The target was an HTH marR-type domain-containing protein.

Target sequence: MISDELLFLVNLNKLQSVIARKFDSLSAHGLGLNDFVILYILSSSSESKMRRIDLAEKIGLTASGVTRLLNPLEKIGLVAREANERDARVSYVVITPNGQKIFEEAKRSAEHITKEILSSRKSKSLKTVNEFLFDLGGNIQ

Starting nanobody, numbered sequentially along the chain: QLQLVESGGGLVQAGGSMRLSCAASRNVRYILTGWHRQAPGKQRELVAKIIVDYIEYADSVKGRFTISRDNTKNTVYLQMNSLKVEDTAVYYCAAFELRYRADYWGQGTQVTVSS

Co-folded model of the target and the binder:
Amino acid sequence: MISDELLFLVNLNKLQSVIARKFDSLSAHGLGLNDFVILYILSSSSESKMRRIDLAEKIGLTASGVTRLLNPLEKIGLVAREANERDARVSYVVITPNGQKIFEEAKRSAEHITKEILSSRKSKSLKTVNEFLFDLGGNIQ
Amino acid sequence: QLQLVESGGGLVQAGGSMRLSCAASRNVRYILTGWHRQAPGKQRELVAKIIVDYIEYADSVKGRFTISRDNTKNTVYLQMNSLKVEDTAVYYCAAFELRYRADYWGQGTQVTVSS
Repeated sequence: MISDELLFLVNLNKLQSVIARKFDSLSAHGLGLNDFVILYILSSSSESKMRRIDLAEKIGLTASGVTRLLNPLEKIGLVAREANERDARVSYVVITPNGQKIFEEAKRSAEHITKEILSSRKSKSLKTVNEFLFDLGGNIQ
Repeated sequence: QLQLVESGGGLVQAGGSMRLSCAASRNVRYILTGWHRQAPGKQRELVAKIIVDYIEYADSVKGRFTISRDNTKNTVYLQMNSLKVEDTAVYYCAAFELRYRADYWGQGTQVTVSS
């Protein structure tokens, strides 16, 4: 028998997989959940760009992990790299016009999928659950 | 998975035109799809690619070739105008599906441009 706290972490890990699979099976726009989250973060950022290291921190991935996600997005032209004019050692990731267009089209589907997943009778608890997730570091600004 | 079938290749005189078709087994609006070619003794090279509204051409074909997509037929076209002998190659339809990180290739179709 494991503690309630450890059981919670085990269940959270399963829940992430279940939600990601539902998002993939219901999305019509060819994005996985992590691809959508990257485009969302960039679209919401000042000037629609962000330093690669800051993006990694927001997602909760290593620098190599975020690079692995960004390479295919760059390959298909949804994001691009941009050097800082004042410091060439700083590299920005920017959402492209095509990336923004796909994000806007996918956002409507994502809202629908979210409502379908969370249509349960317990949706009133979302504020409390989000506060708990925030305390664990599981929020994206 | 995704199947790609090319058609429309053949023999054409220099200066002529030809249209290649790539029929996909499902919708490719959100899948990077395009054409590559490989001439005898050469490495395979990108010719053109399309996803949603983004289109890219190789410098060697820019202004002569046009890529387009018909979503109702799940088909990507390559219109080739002002053909040169140097355009002689096997043309392959290829796609990259971001969600699954997967590449797909057609069987290829021969285009031969005679002088």

All structures and binding effects described here were computed, not measured.

## Variant 1: L32->T

Binder L32, in CDR1, rested against target I76. With L32->T, predicted affinity fell, and the starting design was kept. Threonine still reached I76, while binder K49 gained a hydrogen bond to the target's K75 backbone and binder I51 met target I102. These gains apparently did not make up for a smaller, more polar neighbour beside I76.

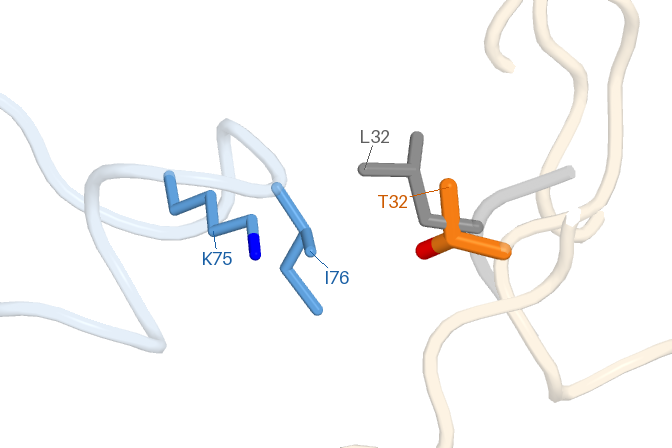
L32->T near target K75 and I76, with the old side chain gray, the new one orange and target residues blue. In every panel, a dashed line is a polar contact in that particular model; the description keeps to bonds found in a majority of the models.

## Variant 2: L32->W and R99->N

L32->W enlarged the same leucine, and R99->N replaced a CDR3 arginine that hydrogen-bonded to the target backbone at D24 and S27 and touched D24 and G30. The pair came out behind the starting design in the prediction. The binder could not be placed reliably, and neither mutation could be blamed alone.

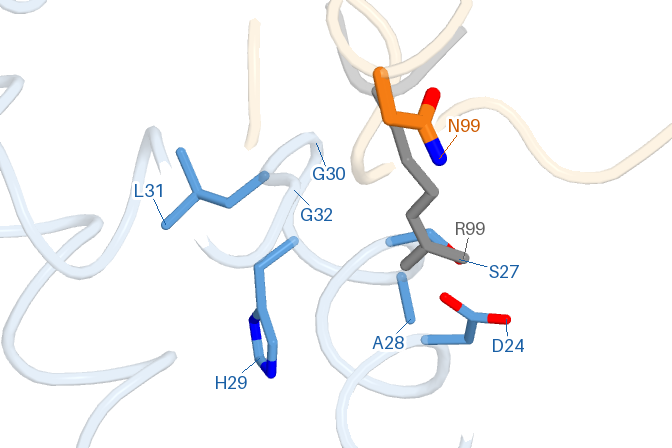
R99->N with target D24 and the S27 to G32 loop.

## Variant 3: V52->A

V52->A trimmed a CDR2 valine that lay against target K101 and I102. Predicted binding was essentially unchanged, and valine stayed. Alanine touched only I102, suggesting that the valine's contact with K101 contributed little.

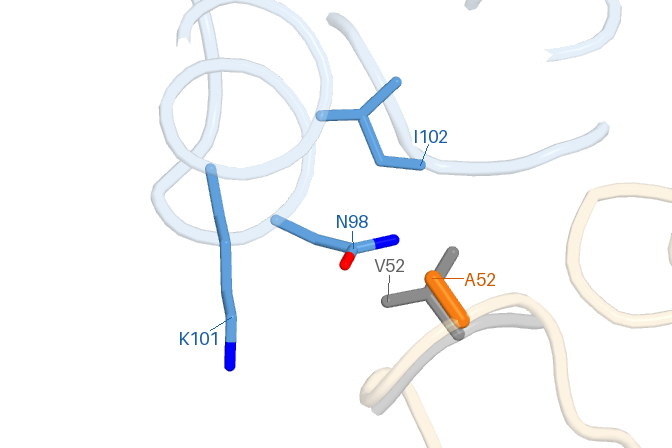
V52->A beside target N98, K101 and I102.

## Variant 4: R99->D

R99->D reversed the charge of the residue that bonded to the target's D24 and S27 backbone. Predicted affinity was lower, so the mutation was dropped. No dependable pose emerged, but a short, acidic side chain would plausibly lose those bonds and be repelled by D24.

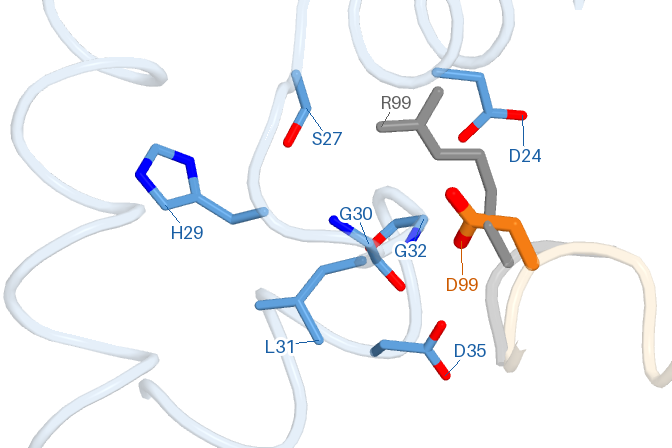
R99->D among target residues including D24, S27, G30 and D35.

## Variant 5: F96->G

Binder F96, in CDR3, covered P72, K75 and I76 on a target helix. F96->G came out far behind the starting design in the prediction. Its contacts were uncertain, though removing the ring probably cost nonpolar packing and may have loosened the loop.

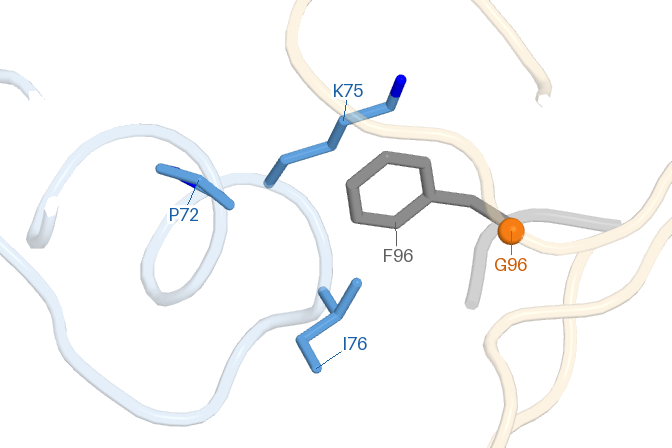
F96->G laid onto the earlier design's pose, with target P72, K75 and I76.

## Variant 6: Y54->W and F96->L

Y54->W enlarged a CDR2 residue that touched target N98, while F96->L replaced the ring over target P72, K75 and I76. Predicted affinity stayed about level, and neither was adopted. Tryptophan kept N98 and added target I76 and G77, whereas leucine lost P72. The salt bridge from binder D103 to K75 also disappeared, as did binder R99's packing against target D24. Gains and losses may have cancelled.

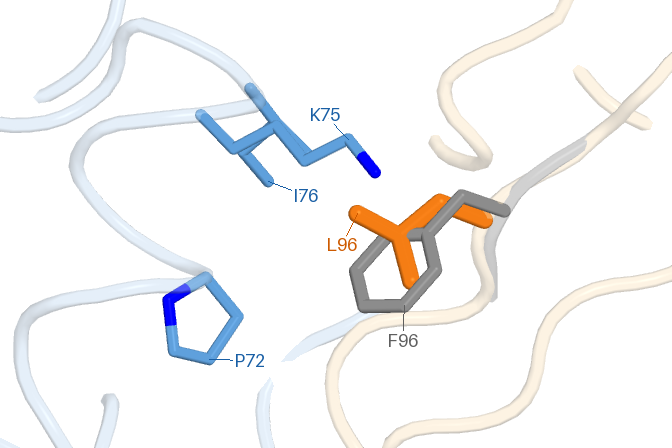
F96->L against target P72, K75 and I76.

## Variant 7: Y54->H and F96->Q

Y54->H and F96->Q altered the same two residues, one facing target N98 and the other the helix around I76. Predicted binding was greatly reduced, leaving the starting design in place. The model gave no trustworthy pose. Polar glutamine probably suited that largely nonpolar patch poorly, although histidine may have shared the cost.

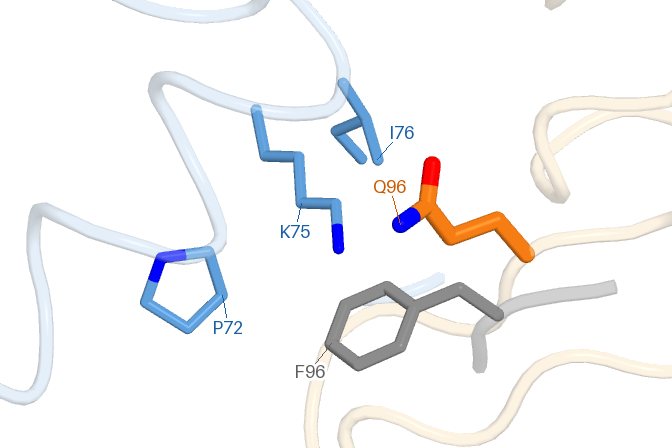
F96->Q with target P72, K75 and I76.

## Variant 8: R101->F

Binder R101, in CDR3, formed a salt bridge with target D35 and leaned on P72. After R101->F, predicted affinity fell, and arginine was retained. The ring preserved the proline contact but could not pair with D35, which pointed to the lost salt bridge as the cause.

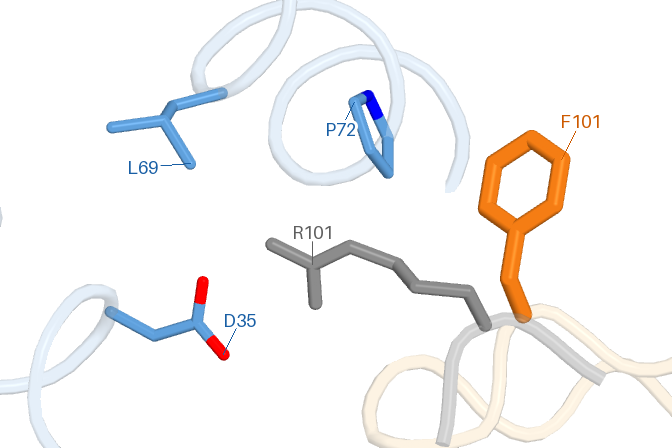
R101->F near target D35, L69 and P72.

## Variant 9: V52->Y and Y54->M

V52->Y replaced the valine against target K101 and I102, and Y54->M the tyrosine against N98. This variant came out ahead in the prediction and became the best design so far. Binder Y52 touched target H29 and I102 and hydrogen-bonded to the H29 backbone, while M54 kept the N98 contact. Binder Y30 gained contact with target G30 but lost its hydrogen bond to E105, and binder D53 stopped packing against K101. The longer reach of Y52 was a plausible explanation, but neither mutation was tested alone.

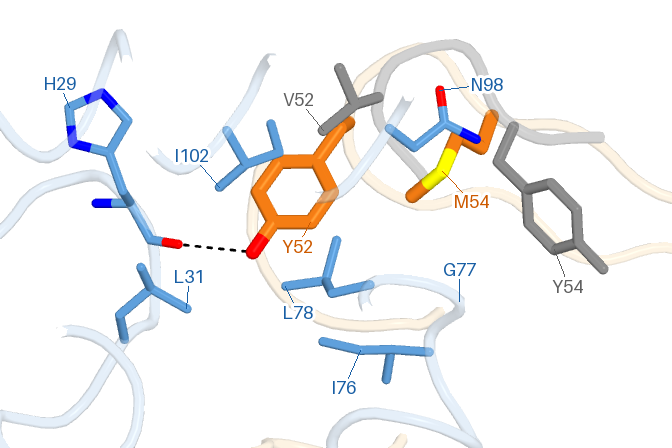
V52->Y and Y54->M among target residues including H29, I76, N98 and I102.

## Variant 10: M54->Y and L98->F

M54->Y restored tyrosine beside target N98, and L98->F changed a CDR3 leucine nestled among target L31, D35, P72, L73 and I76. Predicted affinity fell sharply relative to the best design so far, and both were discarded. No reliable pose was found. Since tyrosine had occupied position 54 before, crowding at 98 seemed the likelier cause, though this was not isolated.

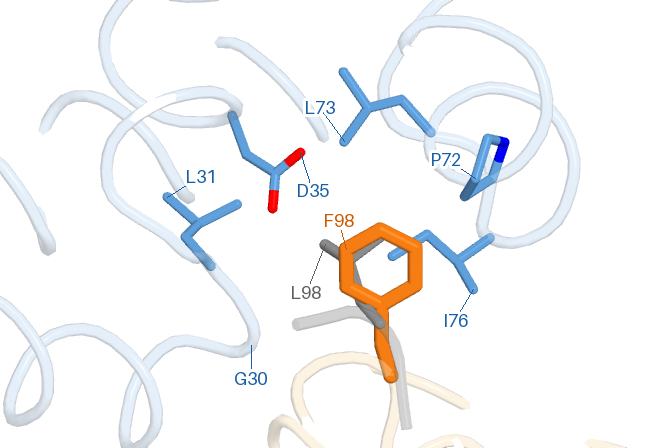
L98->F with target G30, L31, D35, P72, L73 and I76.

## Variant 11: R99->K

In the best design so far, binder R99 touched target D24 and bonded to its backbone. R99->K left predicted binding about the same and was not carried forward. Lysine kept both interactions and reached target G30, which binder Y30 no longer touched. Set beside the aspartate result, this suggested that either long, positive side chain could serve.

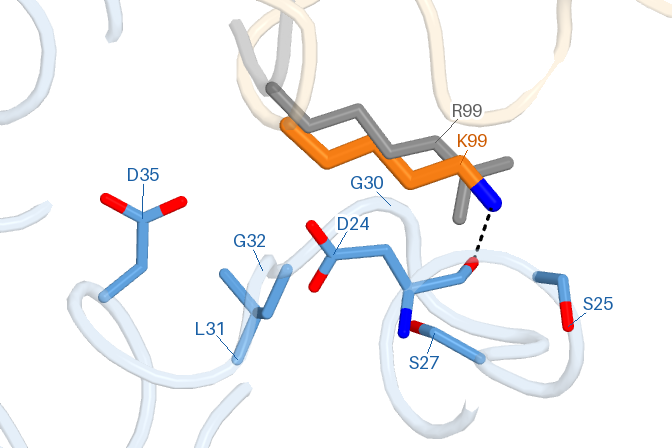
R99->K near target residues including D24, S27, G30 and D35.

## Variant 12: L98->M

L98->M put an unbranched chain where leucine met target L31, D35, P72, L73 and I76. Predicted binding was reduced, so leucine remained. Methionine kept all these neighbours except D35; it perhaps filled the site less snugly and had more flexibility to lose on binding.

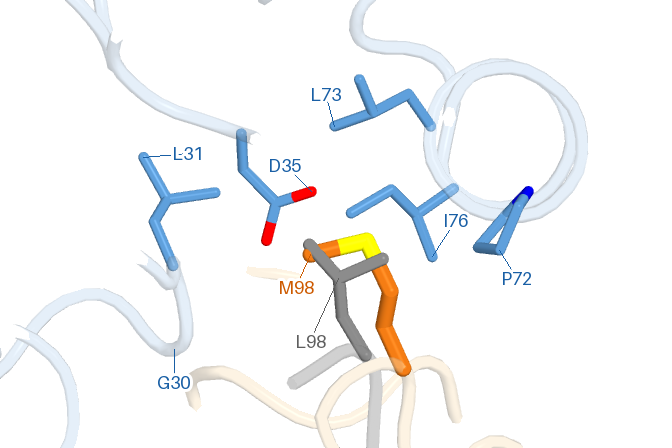
L98->M amid target G30, L31, D35, P72, L73 and I76.

## Variant 13: I51->F

Binder I51, in CDR2, touched only target I76. With I51->F, predicted affinity rose, and the mutation joined Y52 and M54 in the best design so far. The ring spanned target I76, L78 and I102, probably burying more of this hydrophobic surface. Nearby, binder Y30 and Y52 gained hydrogen bonds to target E105, and Y52 met K101 while giving up its bond to H29. Binder Y30 and F96 lost contact with target G30 and K75, respectively.

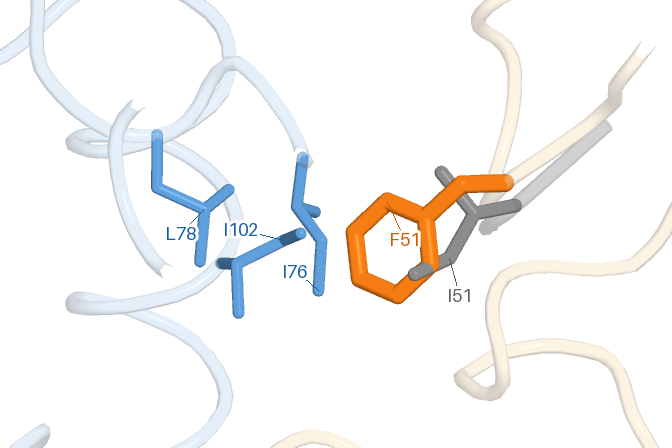
I51->F against target I76, L78 and I102.

## Variant 14: F96->Y and R101->Y

F96->Y added a hydroxyl to the ring on target P72 and I76. R101->Y replaced the arginine that paired with target D35, bonded to the L69 backbone and touched P72. Predicted affinity was much lower, and the pair was rejected. Y96 added target K75, but Y101 kept only P72; binder L32 also lost K75, and binder Y100 lost target D24. The missing salt bridge probably mattered again, although the hydroxyl's share remained unknown.

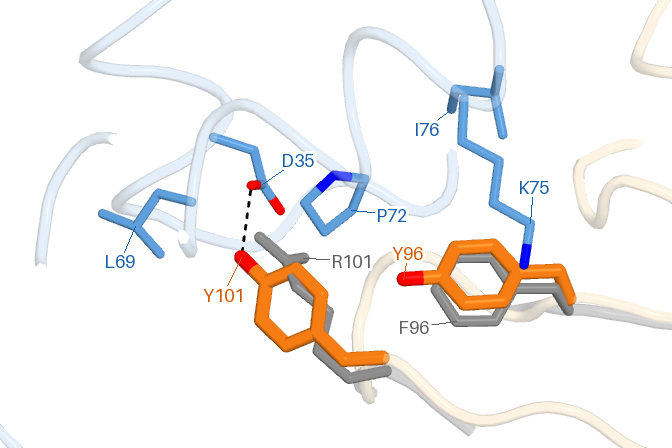
F96->Y and R101->Y with target D35, L69, P72, K75 and I76.

## Variant 15: Y52->V and L98->F

Y52->V removed the tyrosine that lay against target K101, I102 and E105 and hydrogen-bonded to E105. L98->F enlarged the leucine among target D35, P72, L73 and I76. In the prediction the variant came out far behind, and it was set aside. Its placement was too uncertain to interpret. Phenylalanine at 98 again accompanied a large loss, but removing Y52 could also have contributed.

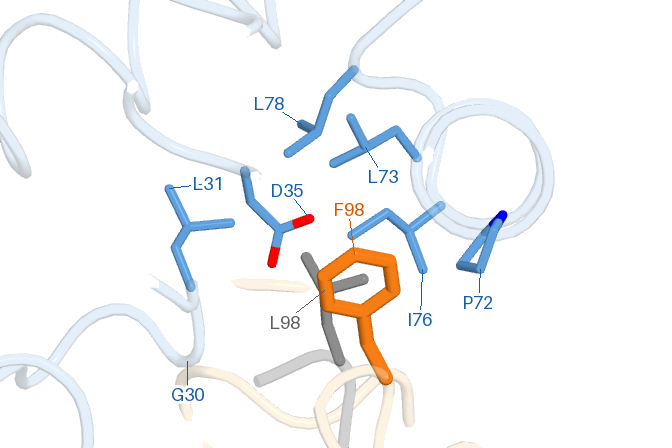
L98->F among target residues including D35, P72, L73, I76 and L78.

## Variant 16: L98->Y

L98->Y alone replaced the leucine contacting target D35, P72, L73 and I76. Predicted affinity fell steeply, and leucine was kept. Tyrosine retained those neighbours and added a hydrogen bond to D35, while binder Y30 and M54 gained packing. However, binder R99 lost its backbone bonds to target S27 and G30, and binder Y100 left target D24. The bulky ring seemed to fit only by disturbing the adjoining stretch of CDR3.

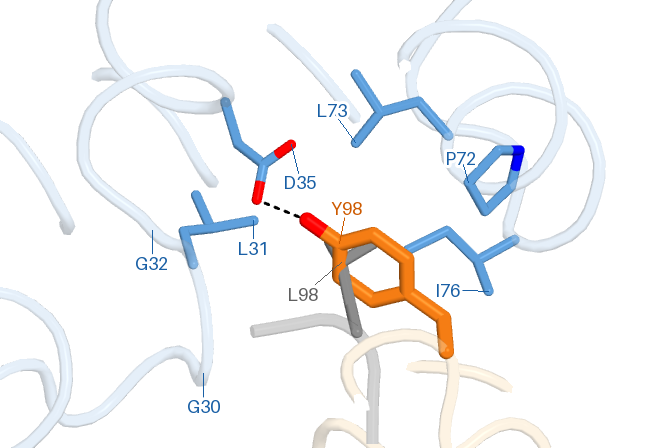
L98->Y with target residues including G30, D35, P72, L73 and I76.

## What the predictions favored

The best design overall carried I51->F, V52->Y and Y54->M. Its predicted affinity was far higher than that of the starting design, and its interface was modelled with moderate confidence.

Final sequence: QLQLVESGGGLVQAGGSMRLSCAASRNVRYILTGWHRQAPGKQRELVAKIFYDMIEYADSVKGRFTISRDNTKNTVYLQMNSLKVEDTAVYYCAAFELRYRADYWGQGTQVTVSS

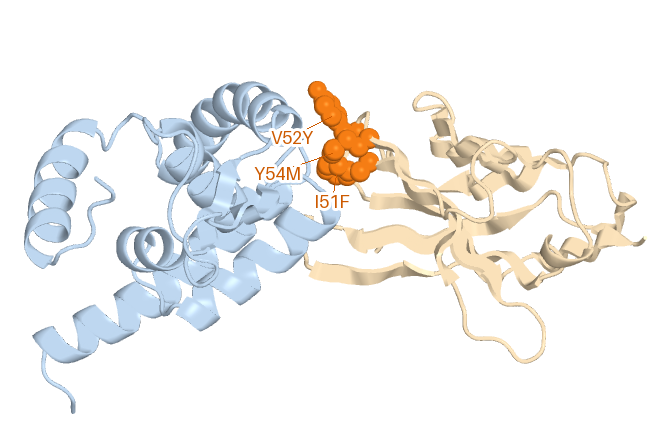
The final complex, with the target pale blue, the binder pale orange and the side chains from I51->F, V52->Y and Y54->M as orange spheres.

The predictions favored nonpolar cover around target P72, L73 and I76, supplied by binder L32, F96 and L98 and extended toward target L78 and I102 by F51. An aromatic ring helped at binder position 51, whereas leucine outperformed every replacement at 98. Tyrosine at 52 and methionine at 54 were favored as a pair.

Polar interactions bordered this patch. The preferred binder had arginine at 101 facing target D35, and arginine or lysine at 99 beside the target's D24 backbone. Binder Y30 and Y52 bonded to target E105 and binder D53 paired with K101, though positions 30 and 53 were never varied.

The predictions argued against threonine at 32, glycine at 96, aromatic bulk at 98, negative charge at 99 and loss of the positive charge at 101. Polar groups at 96 also looked unfavorable, but were seen only alongside other mutations.